# Reading an antibody interface, mutant by mutant

A phenylalanine near the end of the target's last helix is met by both chains of the starting antibody: a heavy-chain arginine hydrogen-bonds to its backbone, and a light-chain arginine lies against it. The target is an antitoxin Xre/MbcA/ParS toxin-binding domain-containing protein from Ferrovibrio sp., possibly just one domain of it. The binder is an antibody Fv.

Target sequence: MEFLQETVDILGGRTVFHRRFDTPRQFDQAVRQGLPATSIASLQLGYGIRPQSILPDSTWKRRQKAGRLSPDESDKAVRIGHVLALARHVLGDDAMVRSFLNHPHPELAGDQPVNAILSEIGAREVEAILWRIFYGLPA

Starting design: VH: QVQLQESGPGLVKPSETLSLTCSVSGASITSGNLIWIRQPAGKGLEWIGRFTQDGVFLYNPSLRSRVTMSVDTSKNQFSLKLTSVTAADTAVYYCARTRDGSDSGIVLYYWGQGTLVTVSS VL: DIQMTQSPATLSASVGDRVSITCRASQSIDDMLAWYQQKPGKAPKLLIYKASTLESGVPSRFSGSGSGSEFTLTISSLQPDDFAIYYCQQLGGRSLTFGQGTKVEIK

Folding the sequences together gives this model.
Amino acid sequence: MEFLQETVDILGGRTVFHRRFDTPRQFDQAVRQGLPATSIASLQLGYGIRPQSILPDSTWKRRQKAGRLSPDESDKAVRIGHVLALARHVLGDDAMVRSFLNHPHPELAGDQPVNAILSEIGAREVEAILWRIFYGLPA
Amino acid sequence: QVQLQESGPGLVKPSETLSLTCSVSGASITSGNLIWIRQPAGKGLEWIGRFTQDGVFLYNPSLRSRVTMSVDTSKNQFSLKLTSVTAADTAVYYCARTRDGSDSGIVLYYWGQGTLVTVSS
Amino acid sequence: DIQMTQSPATLSASVGDRVSITCRASQSIDDMLAWYQQKPGKAPKLLIYKASTLESGVPSRFSGSGSGSEFTLTISSLQPDDFAIYYCQQLGGRSLTFGQGTKVEIK
């Protein structure tokens, strides 16, 4: 999996997971068990992505109390984290990533990348935009 | 016909800010990639930063802390600021541009003539 | 970042010679490479892109070959106008890395 370490770091790294992940398989096993709920808090702290944008508010309150996400919620957090890892790779630093995330994009029908990455299709569209920027390809 | 023209002071004092502007005619600055590149005397080419058609700035990591680029779409201009300059920043500065719609990567088809910037007391 | 290494640094040749310049990337870049010619006091001029595609108006004595990590610019019969410095450039990605240049000069 491209950007495994960067994705793990974006989701909180050692502070959240209390271990290393040396292979994608190891991380997938953690995702299937449910990631710590603080992995979503890391997305908010790093990039302003509110937990309520990822899951319903009442569900988020329950996950904070339980300390863990469901496997499906963990998959979504990883998808968002992976797109952010790609964005860091392409754009070079977190300030540039945040600027990109909040700027409406014509290829997203005027939506902001930060909103688009919350769905599977939108995440793929943002990844395509980032790779096109990286390689200097036309829209 | 696409043309690029660099302008700015040719002499800058150490520790001050180097400021250059690339004026573009014959094409919009938002329809291709624009690049600042420099070349110290007798040395090779070093990219400084790139402006993309998505409105994104990308910077050479080795210069990132000192470089800011900007655009003025109403004047079709692409500008560079490099702070805290030293003699090592003395170079010919070029702006360059891709062709519109190219799928061949960042091919620098259009270049300005270059402007020499000397950093000296 | 991808490092681009050119060889030789200087090449002395006579008019009519066949000359070759090599560019090596530190990792595979497929065919994403361009070649430029630069004469004293002038900006670089594009010769070849996508490793082997000759730019319009460039003489057919120039050719490019290679893929992956090793690329060659060849001048089949050197002309007086060809004495210049030649640079390769990787064409994609965040960094626009150039080779250090090869000076082709009269023997």

All structures and mutation effects here are computed, not measured. HC and LC mark the binder's heavy and light chains, each numbered sequentially. Every mutant is made from and compared with the reference, the best design so far.

## 1. HC T52V + HC F57I

In CDR-H2, HC T52 grazes target I133 and HC F57 grazes target M96. What happens when both become branched aliphatic residues?

Computed binding goes down. HC V52 and HC V56 now rest against target I133, and HC I57 still only brushes target M96. HC D54, however, loses its hydrogen bond to target H105 and its contact with target I133. Those losses may outweigh the new packing, though neither mutation can be singled out.

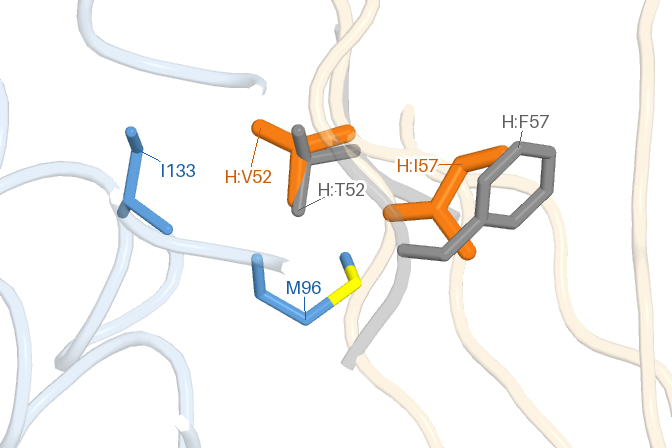
HC T52V + HC F57I beside target M96 and I133, with old side chains gray, new ones orange and target residues blue. The close-ups each come from a single predicted structure, whose polar contacts are dashed; a bond that most other predictions lack is treated as absent in the text.

## 2. HC R50K

HC R50, in CDR-H2, hydrogen-bonds to the backbone of target I133 and F134. Can lysine, with the same charge, stand in?

Predicted affinity is far lower, and the complex can no longer be modelled reliably. Charge alone seems insufficient. Arginine's broad guanidinium group can bridge neighbouring carbonyls at a helix end, which lysine's shorter reach and single amino group may not allow.

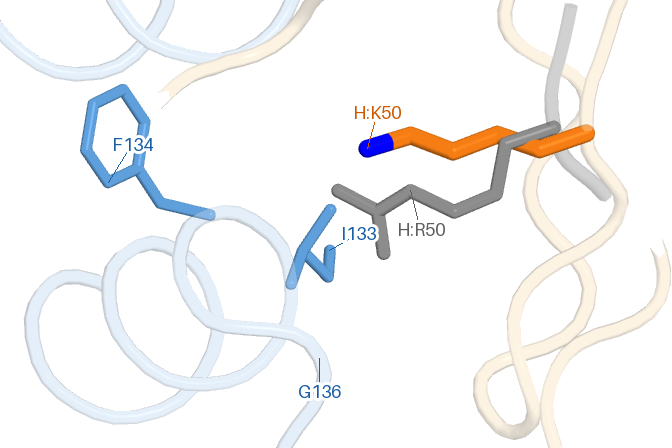
HC R50K with target I133, F134 and G136.

## 3. HC L58N + LC G93S

HC L58 in CDR-H2 sits against target L91, while LC G93 in CDR-L3 skims target F134 and Y135. How do small polar side chains fare here?

The pair is predicted to diminish binding sharply, leaving no trustworthy arrangement to inspect. Asparagine is a plausible mismatch for a leucine contact, but the loss of glycine's flexibility could also matter.

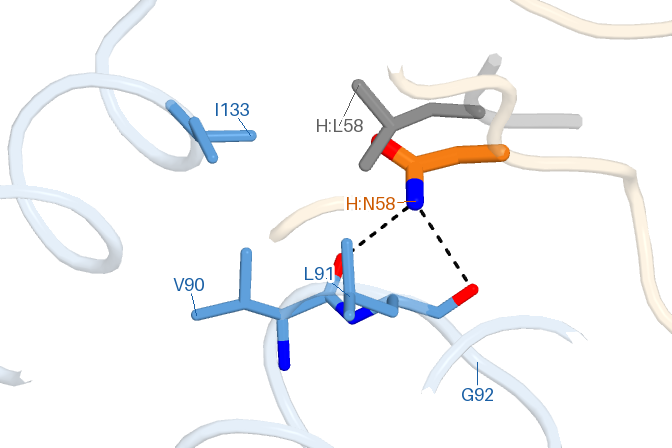
HC L58N near target V90, L91, G92 and I133.

## 4. HC D54E

HC D54 in CDR-H2 forms a salt bridge with target R132, hydrogen-bonds to target H105 and leans on target I133, close to the like charge of target E107. What does one more methylene do?

Predicted affinity is about the same, so the reference stays. HC E54 remains against target I133 and near target E107, but the salt bridge and hydrogen bond are gone. Those polar links apparently contribute little on balance.

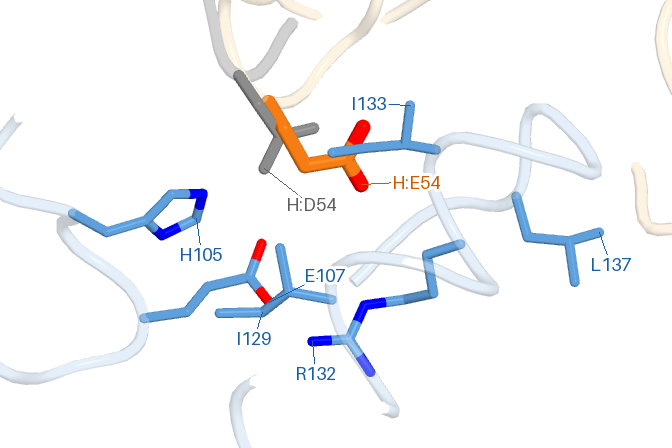
HC D54E among target H105, E107, R132 and I133.

## 5. HC L58Y

HC L58 makes a nonpolar contact with target L91. How does tyrosine's ring compare?

Computed binding goes down steeply, and the antibody's placement becomes uncertain. With only one mutation, the loss belongs to this position. A long, rigid ring may not fit where the compact leucine does.

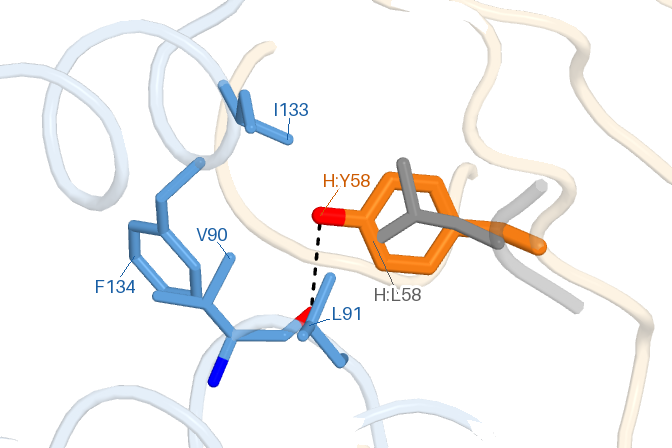
HC L58Y with target V90, L91, I133 and F134.

## 6. HC L58W

Tryptophan offers more hydrophobic surface than the leucine that meets target L91. What does it do in that place?

Predicted affinity is again much lower, with no dependable model of the complex. Together with the tyrosine result, this suggests that shape matters more here than the amount of nonpolar surface.

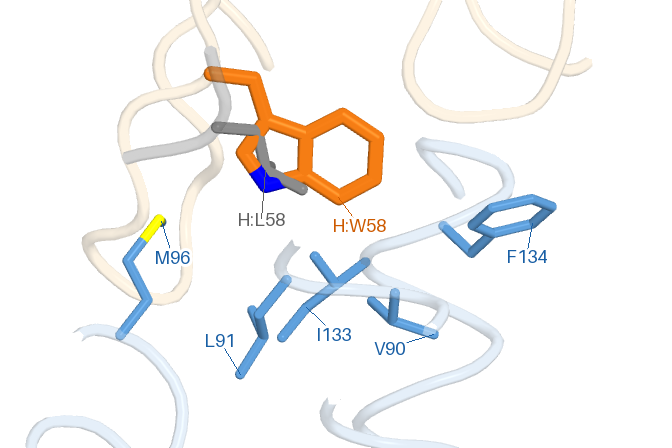
HC L58W with target V90, L91, M96, I133 and F134.

## 7. LC G92V + LC G93E

These adjacent CDR-L3 glycines each make glancing contact with target F134 and Y135. What follows when both gain side chains?

The double mutant is predicted to diminish binding. LC V92 still only grazes the aromatic pair, and LC E93 brushes just target F134. The contacts explain little; an acid beside a nonpolar surface or a stiffer loop could be responsible.

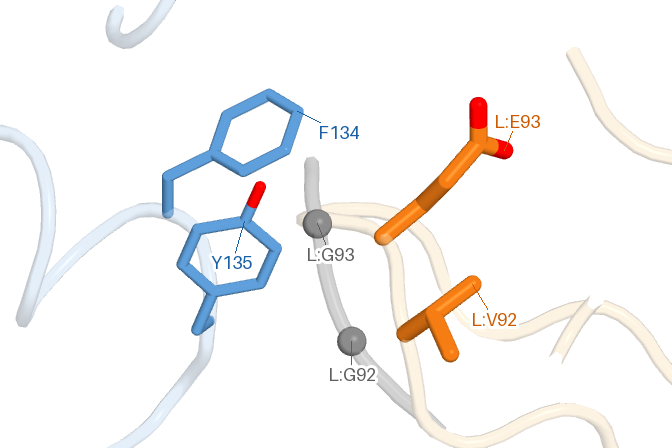
LC G92V + LC G93E beside target F134 and Y135.

## 8. HC G101W

HC G101 in CDR-H3 lies at the fringe of target P138. Aromatic rings often stack with proline, so how does tryptophan behave?

Computed binding goes down. HC W101 makes no more than the faint contact that glycine had. The bulk finds no new partner, and may cost the loop a conformation that glycine allows.

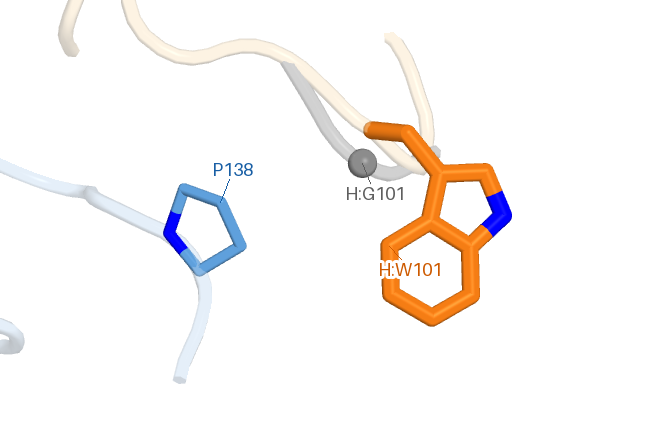
HC G101W near target P138.

## 9. HC L58M + HC G105S

HC L58 rests on target L91, and HC G105 in CDR-H3 lightly touches target Y135, G136 and L137. What comes of a flexible methionine and a small serine?

Predicted affinity is far lower, and no binding geometry emerges with confidence. Methionine may lack leucine's branched fit, or serine may crowd the target's tail. This mutant cannot separate the two.

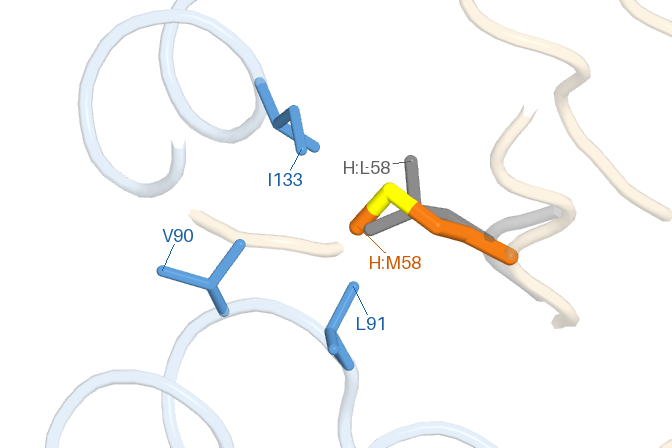
HC L58M with target V90, L91 and I133.

## 10. HC G32A

HC G32 in CDR-H1 has no consistent contact with the target. Does adding a methyl group matter?

Computed binding is essentially unchanged. HC A32 also stays clear of the target, which fits the neutral result. The reference keeps its glycine.

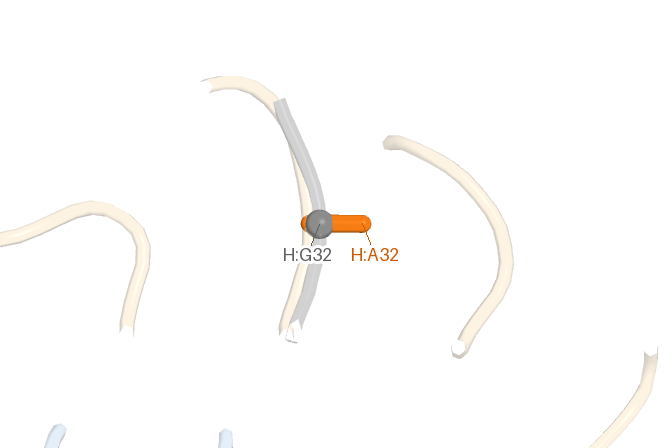
HC G32A, with no target residue close enough to be drawn.

## 11. HC G105F + LC R94L

HC G105 skims target Y135, G136 and L137. LC R94, in CDR-L3, lies along target V90 and F134 and hydrogen-bonds to the backbone of target V90. What if both become hydrophobic?

Together they are predicted to diminish binding greatly, and the modelled complex is unreliable. Leucine's side chain cannot donate a hydrogen bond, and phenylalanine may need more room than the loop has. Either could explain the drop.

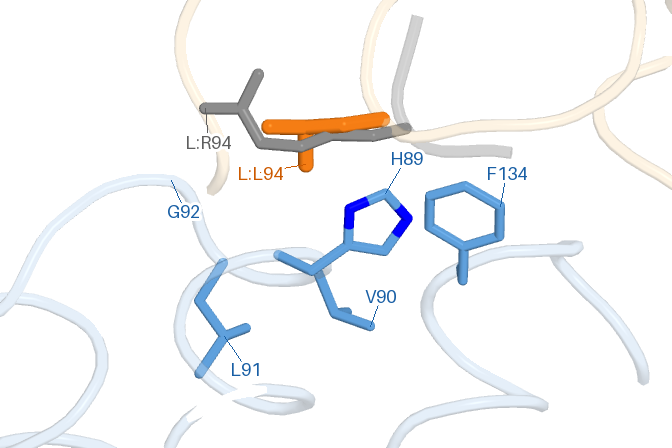
LC R94L with target H89, V90, L91, G92 and F134.

## 12. LC G92L

LC G92 only brushes target F134 and Y135. What does leucine do when the neighbouring glycine is left alone?

Predicted affinity hardly moves, so the mutation is not carried forward. LC L92 does settle against target Y135, showing that a new contact need not bring a gain. This tolerance hints that mutant 7 suffered from LC G93E, although valine constrains a backbone differently from leucine.

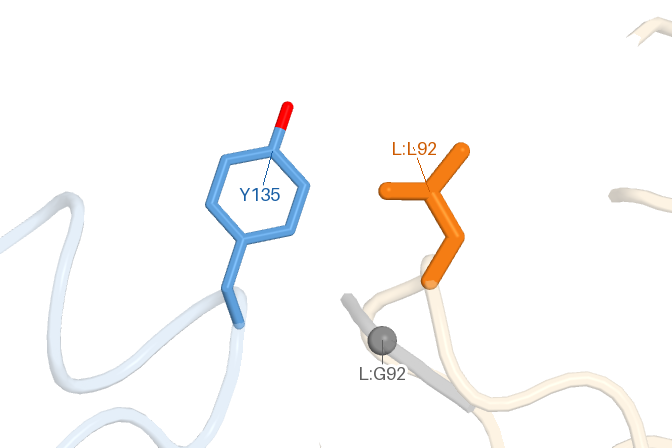
LC G92L beside target Y135.

## 13. HC R50H + LC G93A

HC R50 bonds to the backbone of target I133 and F134, and LC G93 grazes target F134 and Y135. How do histidine and alanine serve instead?

Computed binding goes down heavily, with the docking left in doubt. Histidine probably cannot reach the same backbone atoms, consistent with the lysine result, but the alanine may share the blame.

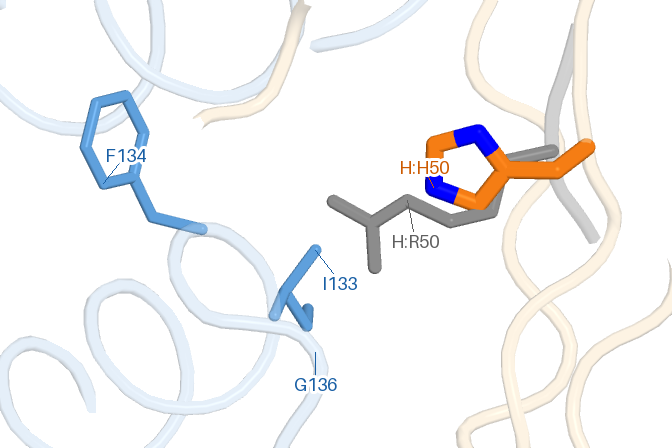
HC R50H with target I133, F134 and G136.

## 14. HC T52Y

HC T52 has only a slight contact with target I133. What happens with a much larger side chain that still carries a hydroxyl?

This mutation is predicted to boost binding, and the mutant becomes the reference. HC Y52 lies across target R132, I133 and G136 and hydrogen-bonds to the backbone of target L137. HC N33 gains a hydrogen bond to the backbone of target G136, and HC V56 closes onto target I133. HC D54 gives up its links to target H105 and R132, but also leaves the like-charged target E107.

Tyrosine probably supplies reach and polarity that the valine of mutant 1 lacked.

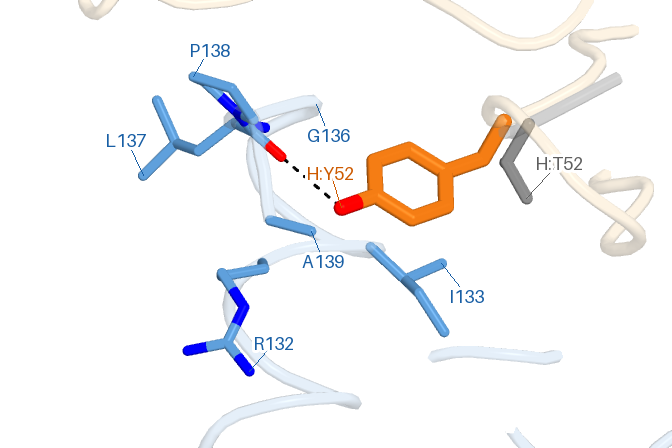
HC T52Y with target R132, I133, G136, L137 and P138.

## 15. HC D103Y + LC L96I

In the new reference, HC D103 of CDR-H3 just grazes target L137, and LC L96 has no steady contact with the target. What do tyrosine and isoleucine change?

Predicted affinity is higher, and both mutations are carried forward. HC Y103 nestles against target L137 and P138, while LC I96 remains out of contact. A ring plausibly suits this nonpolar tail better than a carboxylate, though an indirect effect of LC L96I cannot be excluded.

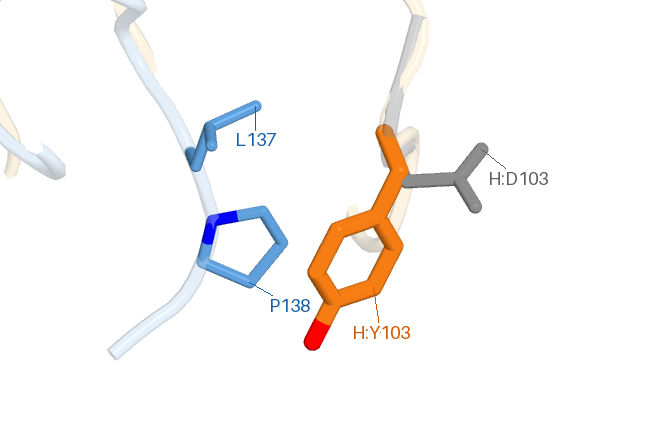
HC D103Y beside target L137 and P138.

## 16. HC L34S + HC D54E

HC L34 in CDR-H1 makes no regular target contact, and HC D54 now only brushes target P106. How do serine and glutamate fare in this setting?

Computed binding goes up, and the pair joins the reference. HC E54 rests against target H103, HC Q53 gains a hydrogen bond to target H105, and HC S34 stays off the target. HC D54E was neutral in mutant 4, so either its longer reach helps in the altered interface or the serine acts indirectly, perhaps both.

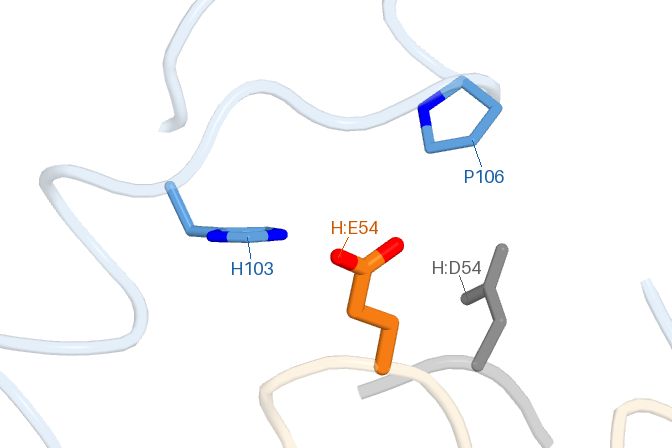
HC D54E near target H103 and P106.

## 17. HC N33Q + HC V56M

HC N33 in CDR-H1 hydrogen-bonds to the backbone of target G136, and HC V56 in CDR-H2 presses against target I133. What if each is lengthened while keeping its chemical character?

Predicted affinity is much lower, and the complex loses any dependable arrangement. Extra length could misplace the amide or crowd target I133, but the effects cannot be separated. The reference stays.

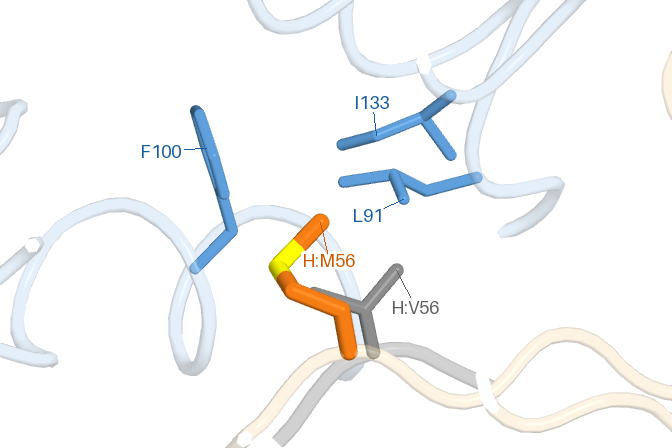
HC V56M with target L91, F100 and I133.

## The resulting design

Mutant 16 is the best overall, carrying HC L34S + HC T52Y + HC D54E + HC D103Y + LC L96I. Its predicted affinity is far higher than the starting design's, and its interface is modelled with confidence.

Final design: VH: QVQLQESGPGLVKPSETLSLTCSVSGASITSGNSIWIRQPAGKGLEWIGRFYQEGVFLYNPSLRSRVTMSVDTSKNQFSLKLTSVTAADTAVYYCARTRDGSYSGIVLYYWGQGTLVTVSS VL: DIQMTQSPATLSASVGDRVSITCRASQSIDDMLAWYQQKPGKAPKLLIYKASTLESGVPSRFSGSGSGSEFTLTISSLQPDDFAIYYCQQLGGRSITFGQGTKVEIK

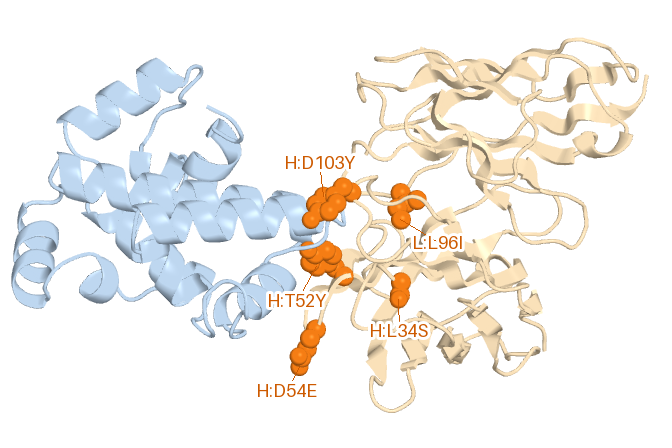
The whole final complex, with the target pale blue, the binder pale orange and side chains that differ from the start as orange spheres.

## What this target wants

The predictions favor a binder that combines backbone hydrogen bonds with close packing along target R132 to P138. Arginine at HC 50 bonds to the backbone of target I133 and F134, and asparagine at HC 33 to that of target G136. Tyrosine at HC 52, the clearest single gain, both covers the helix end and bonds to the tail. Compact aliphatic residues, HC V56 and HC L58, meet target I133 in the final model. HC Y103 covers target P138, while HC I106 and LC M32 flank target Y135.

Around this core, LC R94 bonds to the backbone of target V90 and L91 and lies against target F134. Framework HC R64 forms a salt bridge with target D93, and HC Q53 and HC E54 meet target H105 and H103. The individual worth of these contacts is untested.

The predictions argue against lysine at HC 50, aromatics at HC 58 and tryptophan at HC 101. Replacing LC G93, LC R94, HC N33, HC V56 or HC G105 also looks risky, though each was changed only alongside another residue. Added bulk is favored where it both fits and finds a partner, as tyrosine does along the target's tail.